User: The target is an actinomycete PqqD family protein of the HPr-rel-A system.

Target sequence: MTLRPRAQVTMTRADDGMVVLDERTGRYWQLNHSAAYMLERLVDGDTVDQVAEHVAASAGVDTADVRSDVDAFIGRLRHAGLIAE

Starting nanobody, numbered sequentially: QVQLVESGGGSVQAGGSLRLSCAASGNNYIFFSRGWFRQGPGKEREGVASISRSGSRTYYTDSVKGRFTISQDNAKNTIYLQMNSLKPEDTAMYFCAGSLRPGRGGLDPSNYDYWGRGTQVTVSS

Here is the predicted structure of the unmutated complex.
């Protein structure tokens, strides 16, 4: 599925990650390099499986463990109101 | 930056129980895993228990299995460690830690990015 940030959400690159700002509420999140990568790939249309495989290969860890973390990451973004349905 | 704050430490006689809490405060960081580590007198820091954000991955060091239980309340950004049947060997400074690395976690301290100041647990015989 393609992740769609809500219209009021701003994603800004920083030296060591990304800041995600909800301009409606003023709340923000700091994402490290790995979380920023995951968000950018999902917004660009990569599947959860594709992201998990790439991150796991890069980090030398189990794809299933990364898949679980990607799913939890998406869930967190949805609960925070940052992505559209 | 995020701060991890432990509470619930103290002194207890062998066989007793304690419950540790660790709340995350500050910016809304997303931890993929959090855990409890401990360092006893003259010993290296060791992993005790950890849990992934989804709860699908939990780990316990062998010496605490059946006695300690890790749990989490993600709405409060808090993890807990219920410690039952405490032994003098459990005496240590207990630290809360969080990992920002997907697929990492477990009981290896090198997988964790943020650490609390610790809370002392002392178990007398």
């Amino acid at each position: 599925m393609t992740l769609r940030p809500r219209a009021q959400v701003t994603m800004t690159r920083a030296d060591d990650g990304m800041v995600v700002l909800d301009e409606r509420t003023g709340r923000y999140w700091q994402l490290n390099h790995s979380a920023a990568y995951m968000l950018e790939r999902l917004v660009d249309g990569d599947t959860v499986d594709q992201v998990a495989e790439h991150v796991a290969a890069s980090a030398g860890v189990d794809t299933a463990d990364v898949r679980s973390d990607v799913d939890a990451f998406i869930g967190r973004l949805r609960h925070a109101g940052l992505i559209a349905e | 930056q995020v701060q991890l704050v432990e509470s619930g430490g103290g002194s207890v006689q062998a066989g007793g129980s304690l419950r540790l809490s660790c709340a995350a405060s500050g910016n809304n960081y997303i931890f993929f895993s959090r855990g409890w580590f401990r360092q006893g007198p003259g010993k290296e820091r060791e992993g005790v228990a950890s849990i992934s954000r989804s709860g699908s991955r939990t780990y316990y060091t062998d010496s605490v299995k059946g006695r300690f239980t890790i749990s989490q309340d993600n709405a409060k950004n808090t993890i807990y460690l219920q410690m039952n049947s405490l032994k003098p060997e459990d005496t240590a400074m207990y630290f809360c830690a969080g990992s920002l690395r997907p697929g990492r976690g477990g009981l290896d301290p090198s997988n964790y990015d943020y650490w609390g100041r610790g809370t002392q647990v002392t178990v007398s015989s």

Expert: All structures and outcomes here are computed predictions of the interface, not measurements.

User: How do F to M at position 32, R to A at 53, R to Y at 104 and S to K at 110 alter the nanobody's recognition of the target?

Expert: Predicted recognition worsens. These residues, spread across all three CDR loops, have no steady target contact beforehand, and the variant cannot be placed reliably.

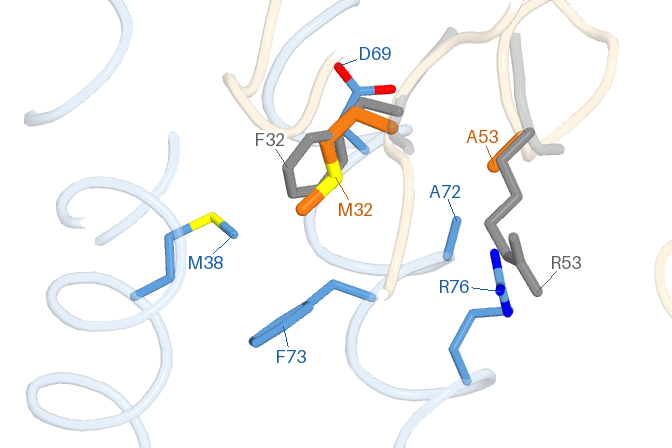
Changes at binder positions 32 and 53 near target M38, F73 and R76, with old side chains gray, new ones orange and target residues blue. The close-ups each come from a single predicted structure, whose polar contacts are dashed; the description keeps to bonds found in a majority of the models.

User: How would you characterise the impact of L to D at position 100?

Expert: The modelled complex is destabilised. In CDR3, L100 has no lasting partner, and an acid there yields no dependable pose.

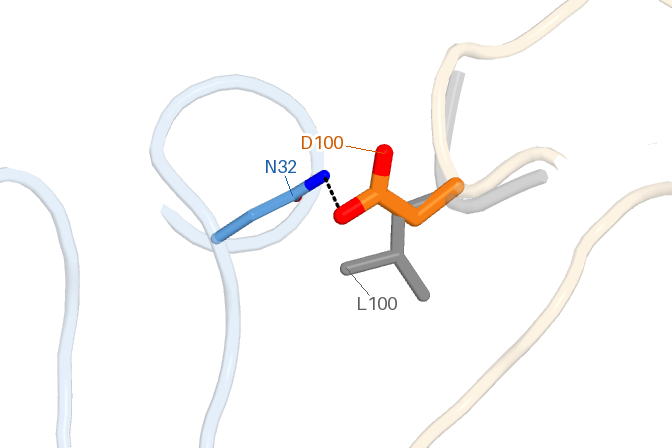
L to D at position 100, near target N32.

User: Do F to W at position 32 and G to K at 103 tighten binding?

Expert: No, predicted binding is weaker. Neither original residue holds the target, and the larger replacements leave the docking uncertain.

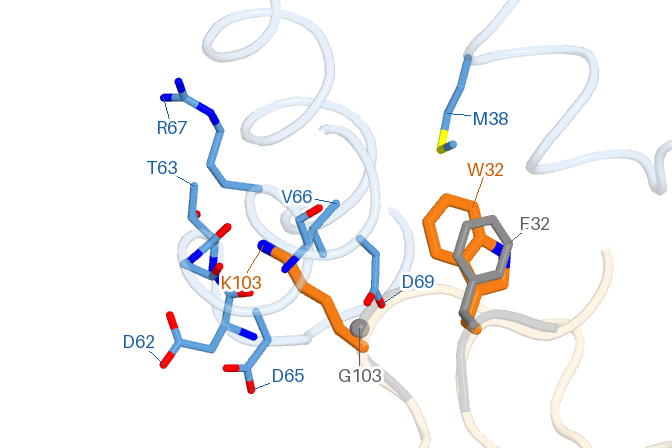
Changes at 32 and 103, overlaid on the earlier pose near target M38, D65 and D69.

User: Are N to F at position 27 and S to L at 56 bad news?

Expert: Yes, predicted binding suffers. Two uninvolved polar residues in CDR1 and CDR2 become hydrophobic, without producing a convincing pose.

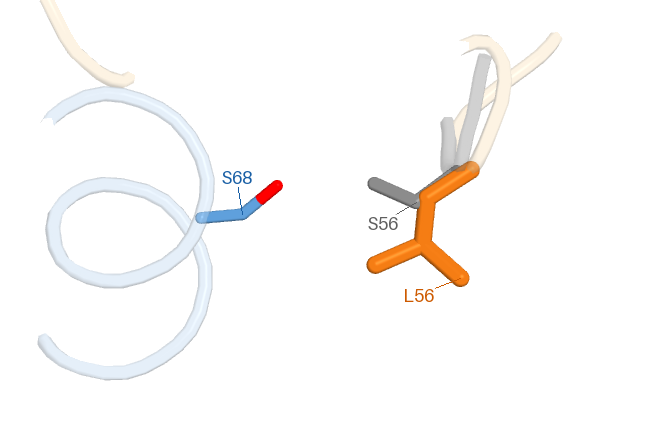
S to L at position 56, overlaid on the earlier pose near target S68.

User: Help me understand the effect of F to G at position 32, S to T at 52, S to R at 56 and G to R at 103.

Expert: Predicted recognition suffers. There are no stable contacts to compare before or after, so the starting design stays.

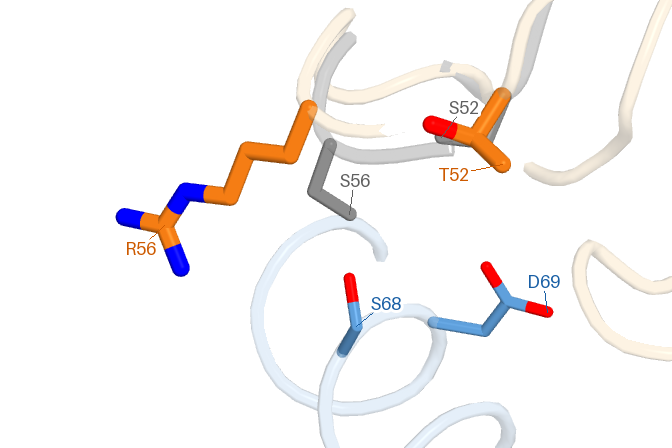
Changes at 52 and 56, overlaid on the earlier pose near target S68 and D69.

User: How do I to D at position 30 and L to D at 100 alter recognition?

Expert: Predicted recognition improves, and both are kept. The pose shifts, engaging two previously idle positions. In CDR1, D30 forms a salt bridge with target R76, rests against A35 and F73, and makes a backbone hydrogen bond to N32. Binder D100 makes backbone hydrogen bonds to target N32 and S34. Since D100 alone ranks worse, the gain seems to need D30 here.

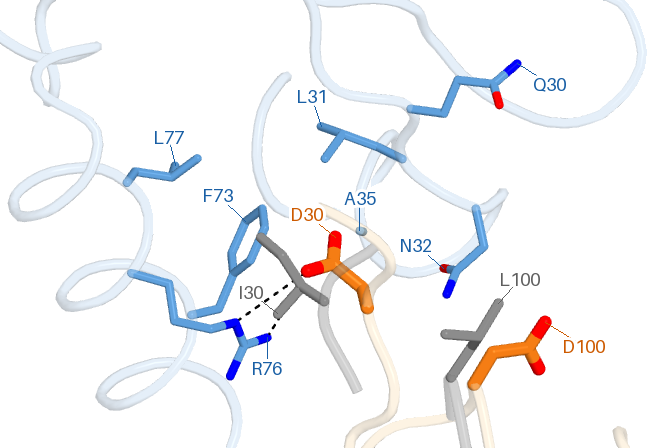
Changes at 30 and 100, near target N32, A35, F73 and R76.

User: What is the impact of Y to I at position 29, S to D at 54, Y to W at 59 and P to M at 102?

Expert: The modelled complex is greatly destabilised, with no reliable pose. The first three original residues only graze the target, whereas P102 nestles against its S34, M38 and D69. Losing that rigid ring may matter, but this round cannot isolate it.

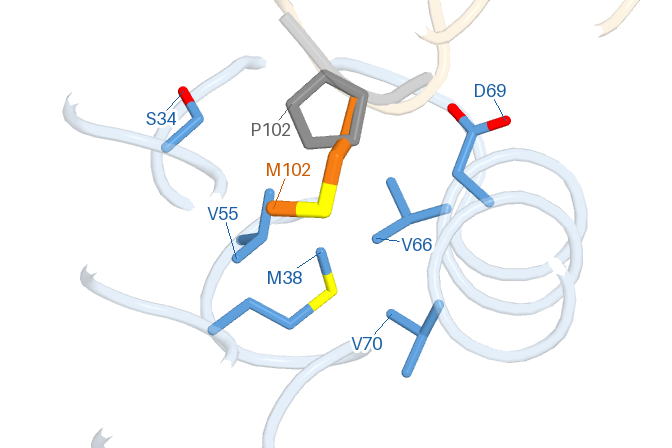
P to M at position 102, near target S34, M38 and D69.

User: Does R to I at position 53 bind more tightly than the best design so far?

Expert: Yes, in the prediction, and it carries forward. In CDR2, R53 puts a positive charge beside target R76. Isoleucine probably helps by removing that repulsion while lying against D69, A72 and R76 on the target helix. Binder F32 also gains contact with target F73.

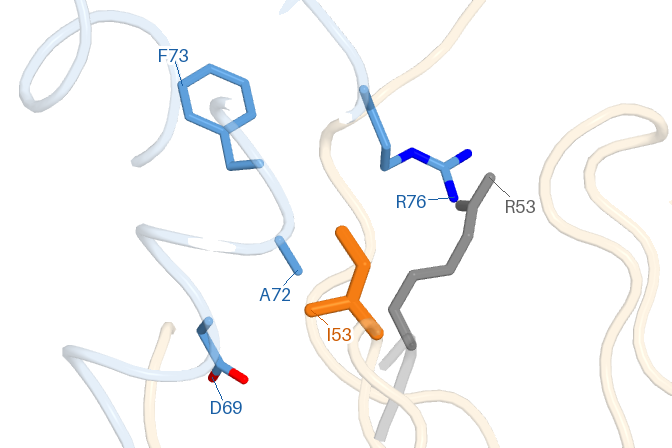
R to I at position 53, near target D69, A72 and R76.

User: Real talk, are I to T at position 53 and S to D at 56 bad news?

Expert: No, the prediction is about neutral, and neither is kept. The smaller T53 touches only target R76 but still avoids the charge clash. Binder D56 preserves serine's hydrogen bond to target S68.

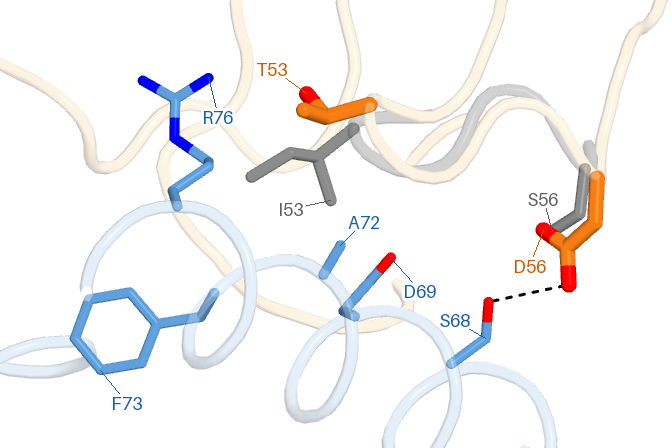
Changes at 53 and 56, near target S68, A72 and R76.

User: Could you explain the effect of Y to F at position 112?

Expert: Predicted recognition looks essentially the same, so tyrosine stays. With or without its hydroxyl, this CDR3 ring has no steady target contact.

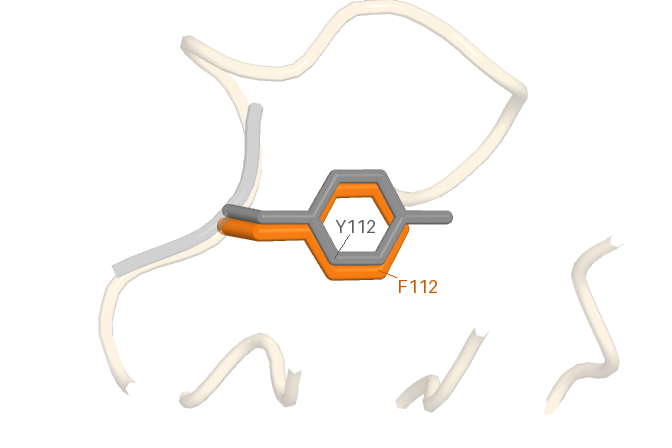
Y to F at position 112, with no target residue close enough to draw.

User: How do S to L at position 56 and R to M at 104 alter recognition?

Expert: Predicted recognition improves, and both are adopted. Binder L56 gives up a hydrogen bond to target S68, which binder R57 now bonds instead. Binder M104 loses arginine's bond to the target A59 backbone but still leans on V61, plausibly a better neighbour for an uncharged chain. Neither change can be credited separately.

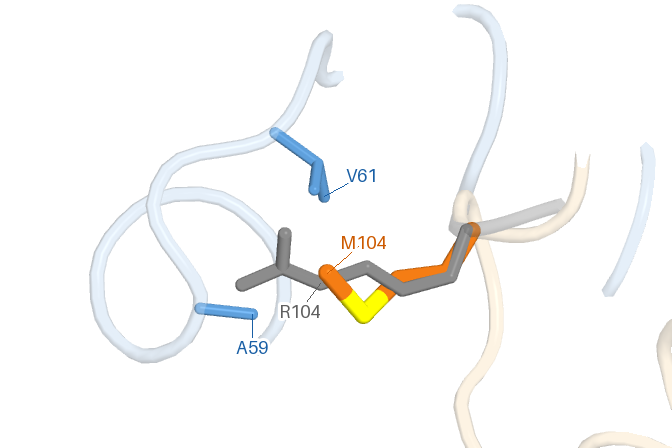
R to M at position 104, near target A59 and V61.

User: What does R to M at position 34 do to the bound state?

Expert: It is strongly destabilised in the model. Neither CDR1 residue steadily touches the target, yet binder N28 and Y29 lose contacts with target Q30, and N74 loses packing against target R76. The effect is presumably indirect.

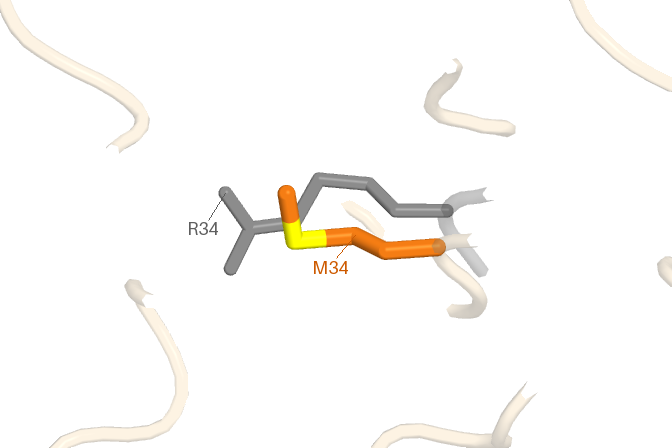
R to M at position 34, with no target residue close enough to draw.

User: Do D to I at position 30, R to M at 34, N to D at 111 and Y to F at 112 tighten binding?

Expert: Yes, predicted binding is tighter, and all four are kept. Position 30 trades its salt bridge with target R76 for hydrophobic contact with F73, while framework N77 gains a hydrogen bond to R76. The other three make no steady target contact. The contacts do not explain why M34, harmful alone, is tolerated here.

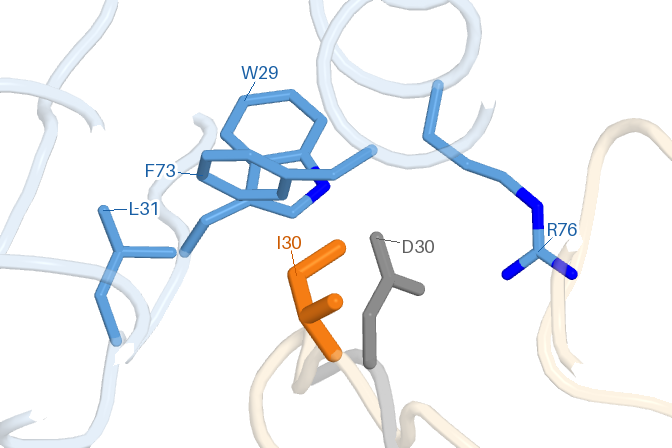
D to I at position 30, near target F73 and R76.

User: Is S to T at position 54 bad news?

Expert: Yes, predicted binding suffers badly. Both residues sit against target S68, but binder N27 loses its hold on target Y28, and R57 its bond to the D65 backbone. Despite new contacts with target N32, the branched side chain may nudge the nanobody unfavourably.

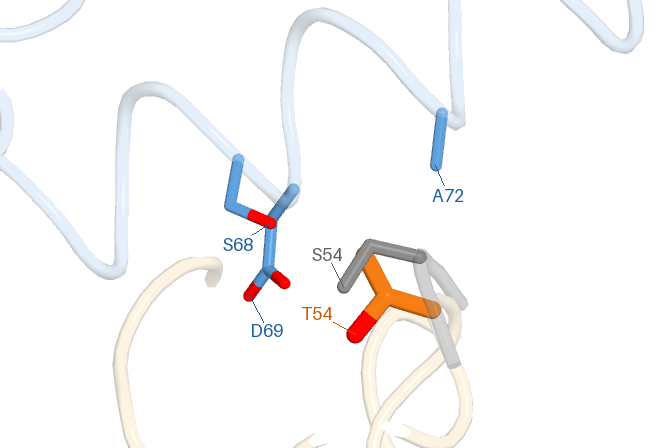
S to T at position 54, near target S68, D69 and A72.

User: Help me understand S to G at position 52, S to R at 54, R to E at 57 and G to W at 103.

Expert: Predicted recognition suffers greatly, and no trustworthy pose remains. Binder S52 grazes target D69 and S54 touches S68, while R57 forms a salt bridge with D69 and G103 bonds to it through the backbone. Charge reversal and added bulk could both disrupt this patch, though neither is isolated.

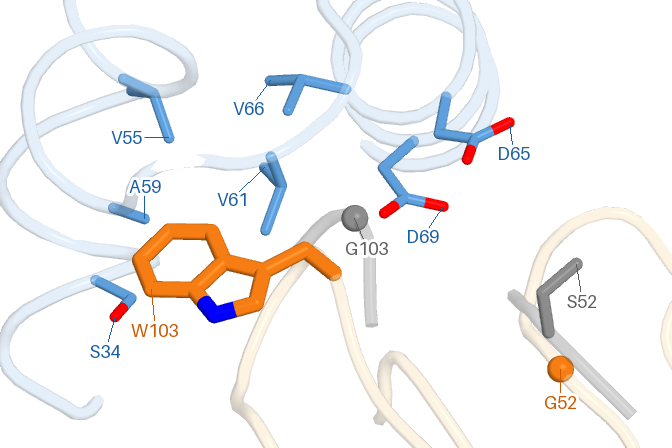
Changes at 52 and 103, near target V61, D65 and D69.

User: How does F to T at position 32 alter recognition?

Expert: Predicted recognition worsens sharply. Binder F32 covers target A35, M38 and F73, whereas T32 merely brushes D69. Threonine is probably too small and polar to fill this hydrophobic patch.

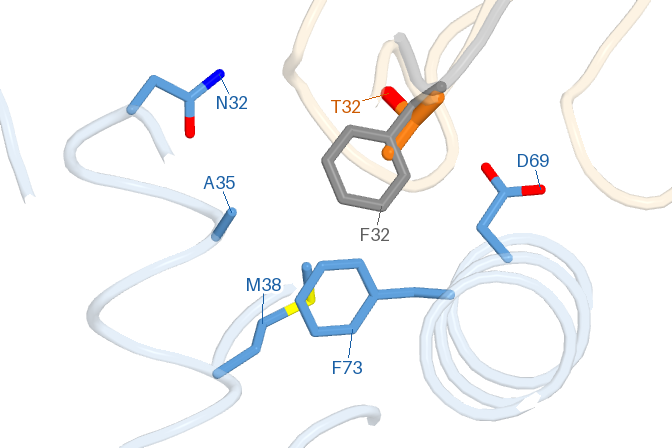
F to T at position 32, near target A35, M38 and F73.

User: How would you characterise I to A at position 53 with S to L at 54?

Expert: The modelled complex is destabilised. Binder A53 only skims target A72 and R76, while L54 moves from target S68 to D71 and A72. Binder I30 gains contacts, but F32 loses target A35. Either lost packing at 53 or extra bulk at 54 could be responsible.

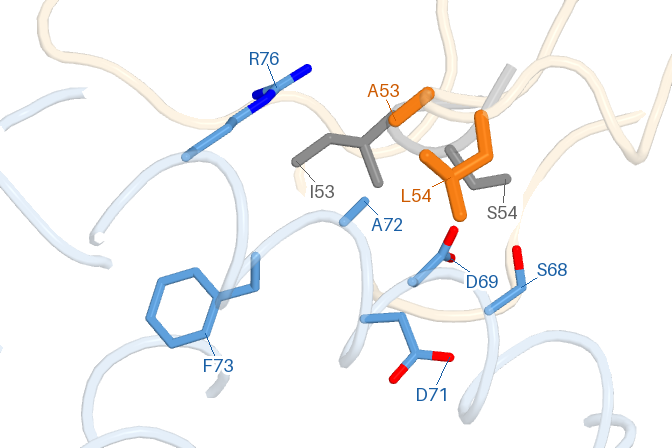
Changes at 53 and 54, near target S68, D71, A72 and R76.

User: Which design comes out best overall?

Expert: The one that restores I30. It ranks far above the start, with a confidently predicted interface, and carries the new residues M34, I53, L56, D100, M104, D111 and F112.

Its sequence: QVQLVESGGGSVQAGGSLRLSCAASGNNYIFFSMGWFRQGPGKEREGVASISISGLRTYYTDSVKGRFTISQDNAKNTIYLQMNSLKPEDTAMYFCAGSDRPGMGGLDPSDFDYWGRGTQVTVSS

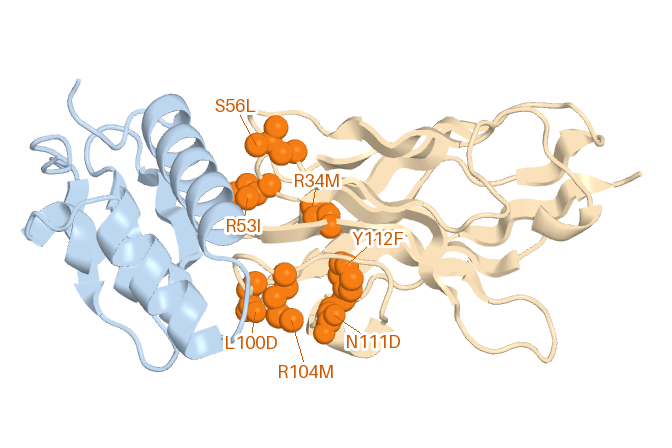
The final complex, with the target pale blue, the binder pale orange and changed side chains as orange spheres.

User: What does this target want from a binder?

Expert: The predictions favor hydrophobic cover for its helices: binder F32 on A35, M38 and F73, I30 on F73, P102 on S34, M38 and V55, and uncharged I53 beside A72 and R76.

Around that core, they favor polar partners. Binder N27 and N28 bond to the target strand at Y28 and Q30, D100 to N32, and framework N74 and N77 to R76. Target D69 pairs with positive R57 and the backbone of G103.

They disfavor positive charge at binder position 53, a small polar residue at 32, and even slightly more bulk than serine at 54. Context matters too, since D100 and M34 each rank worse alone yet belong to the best design.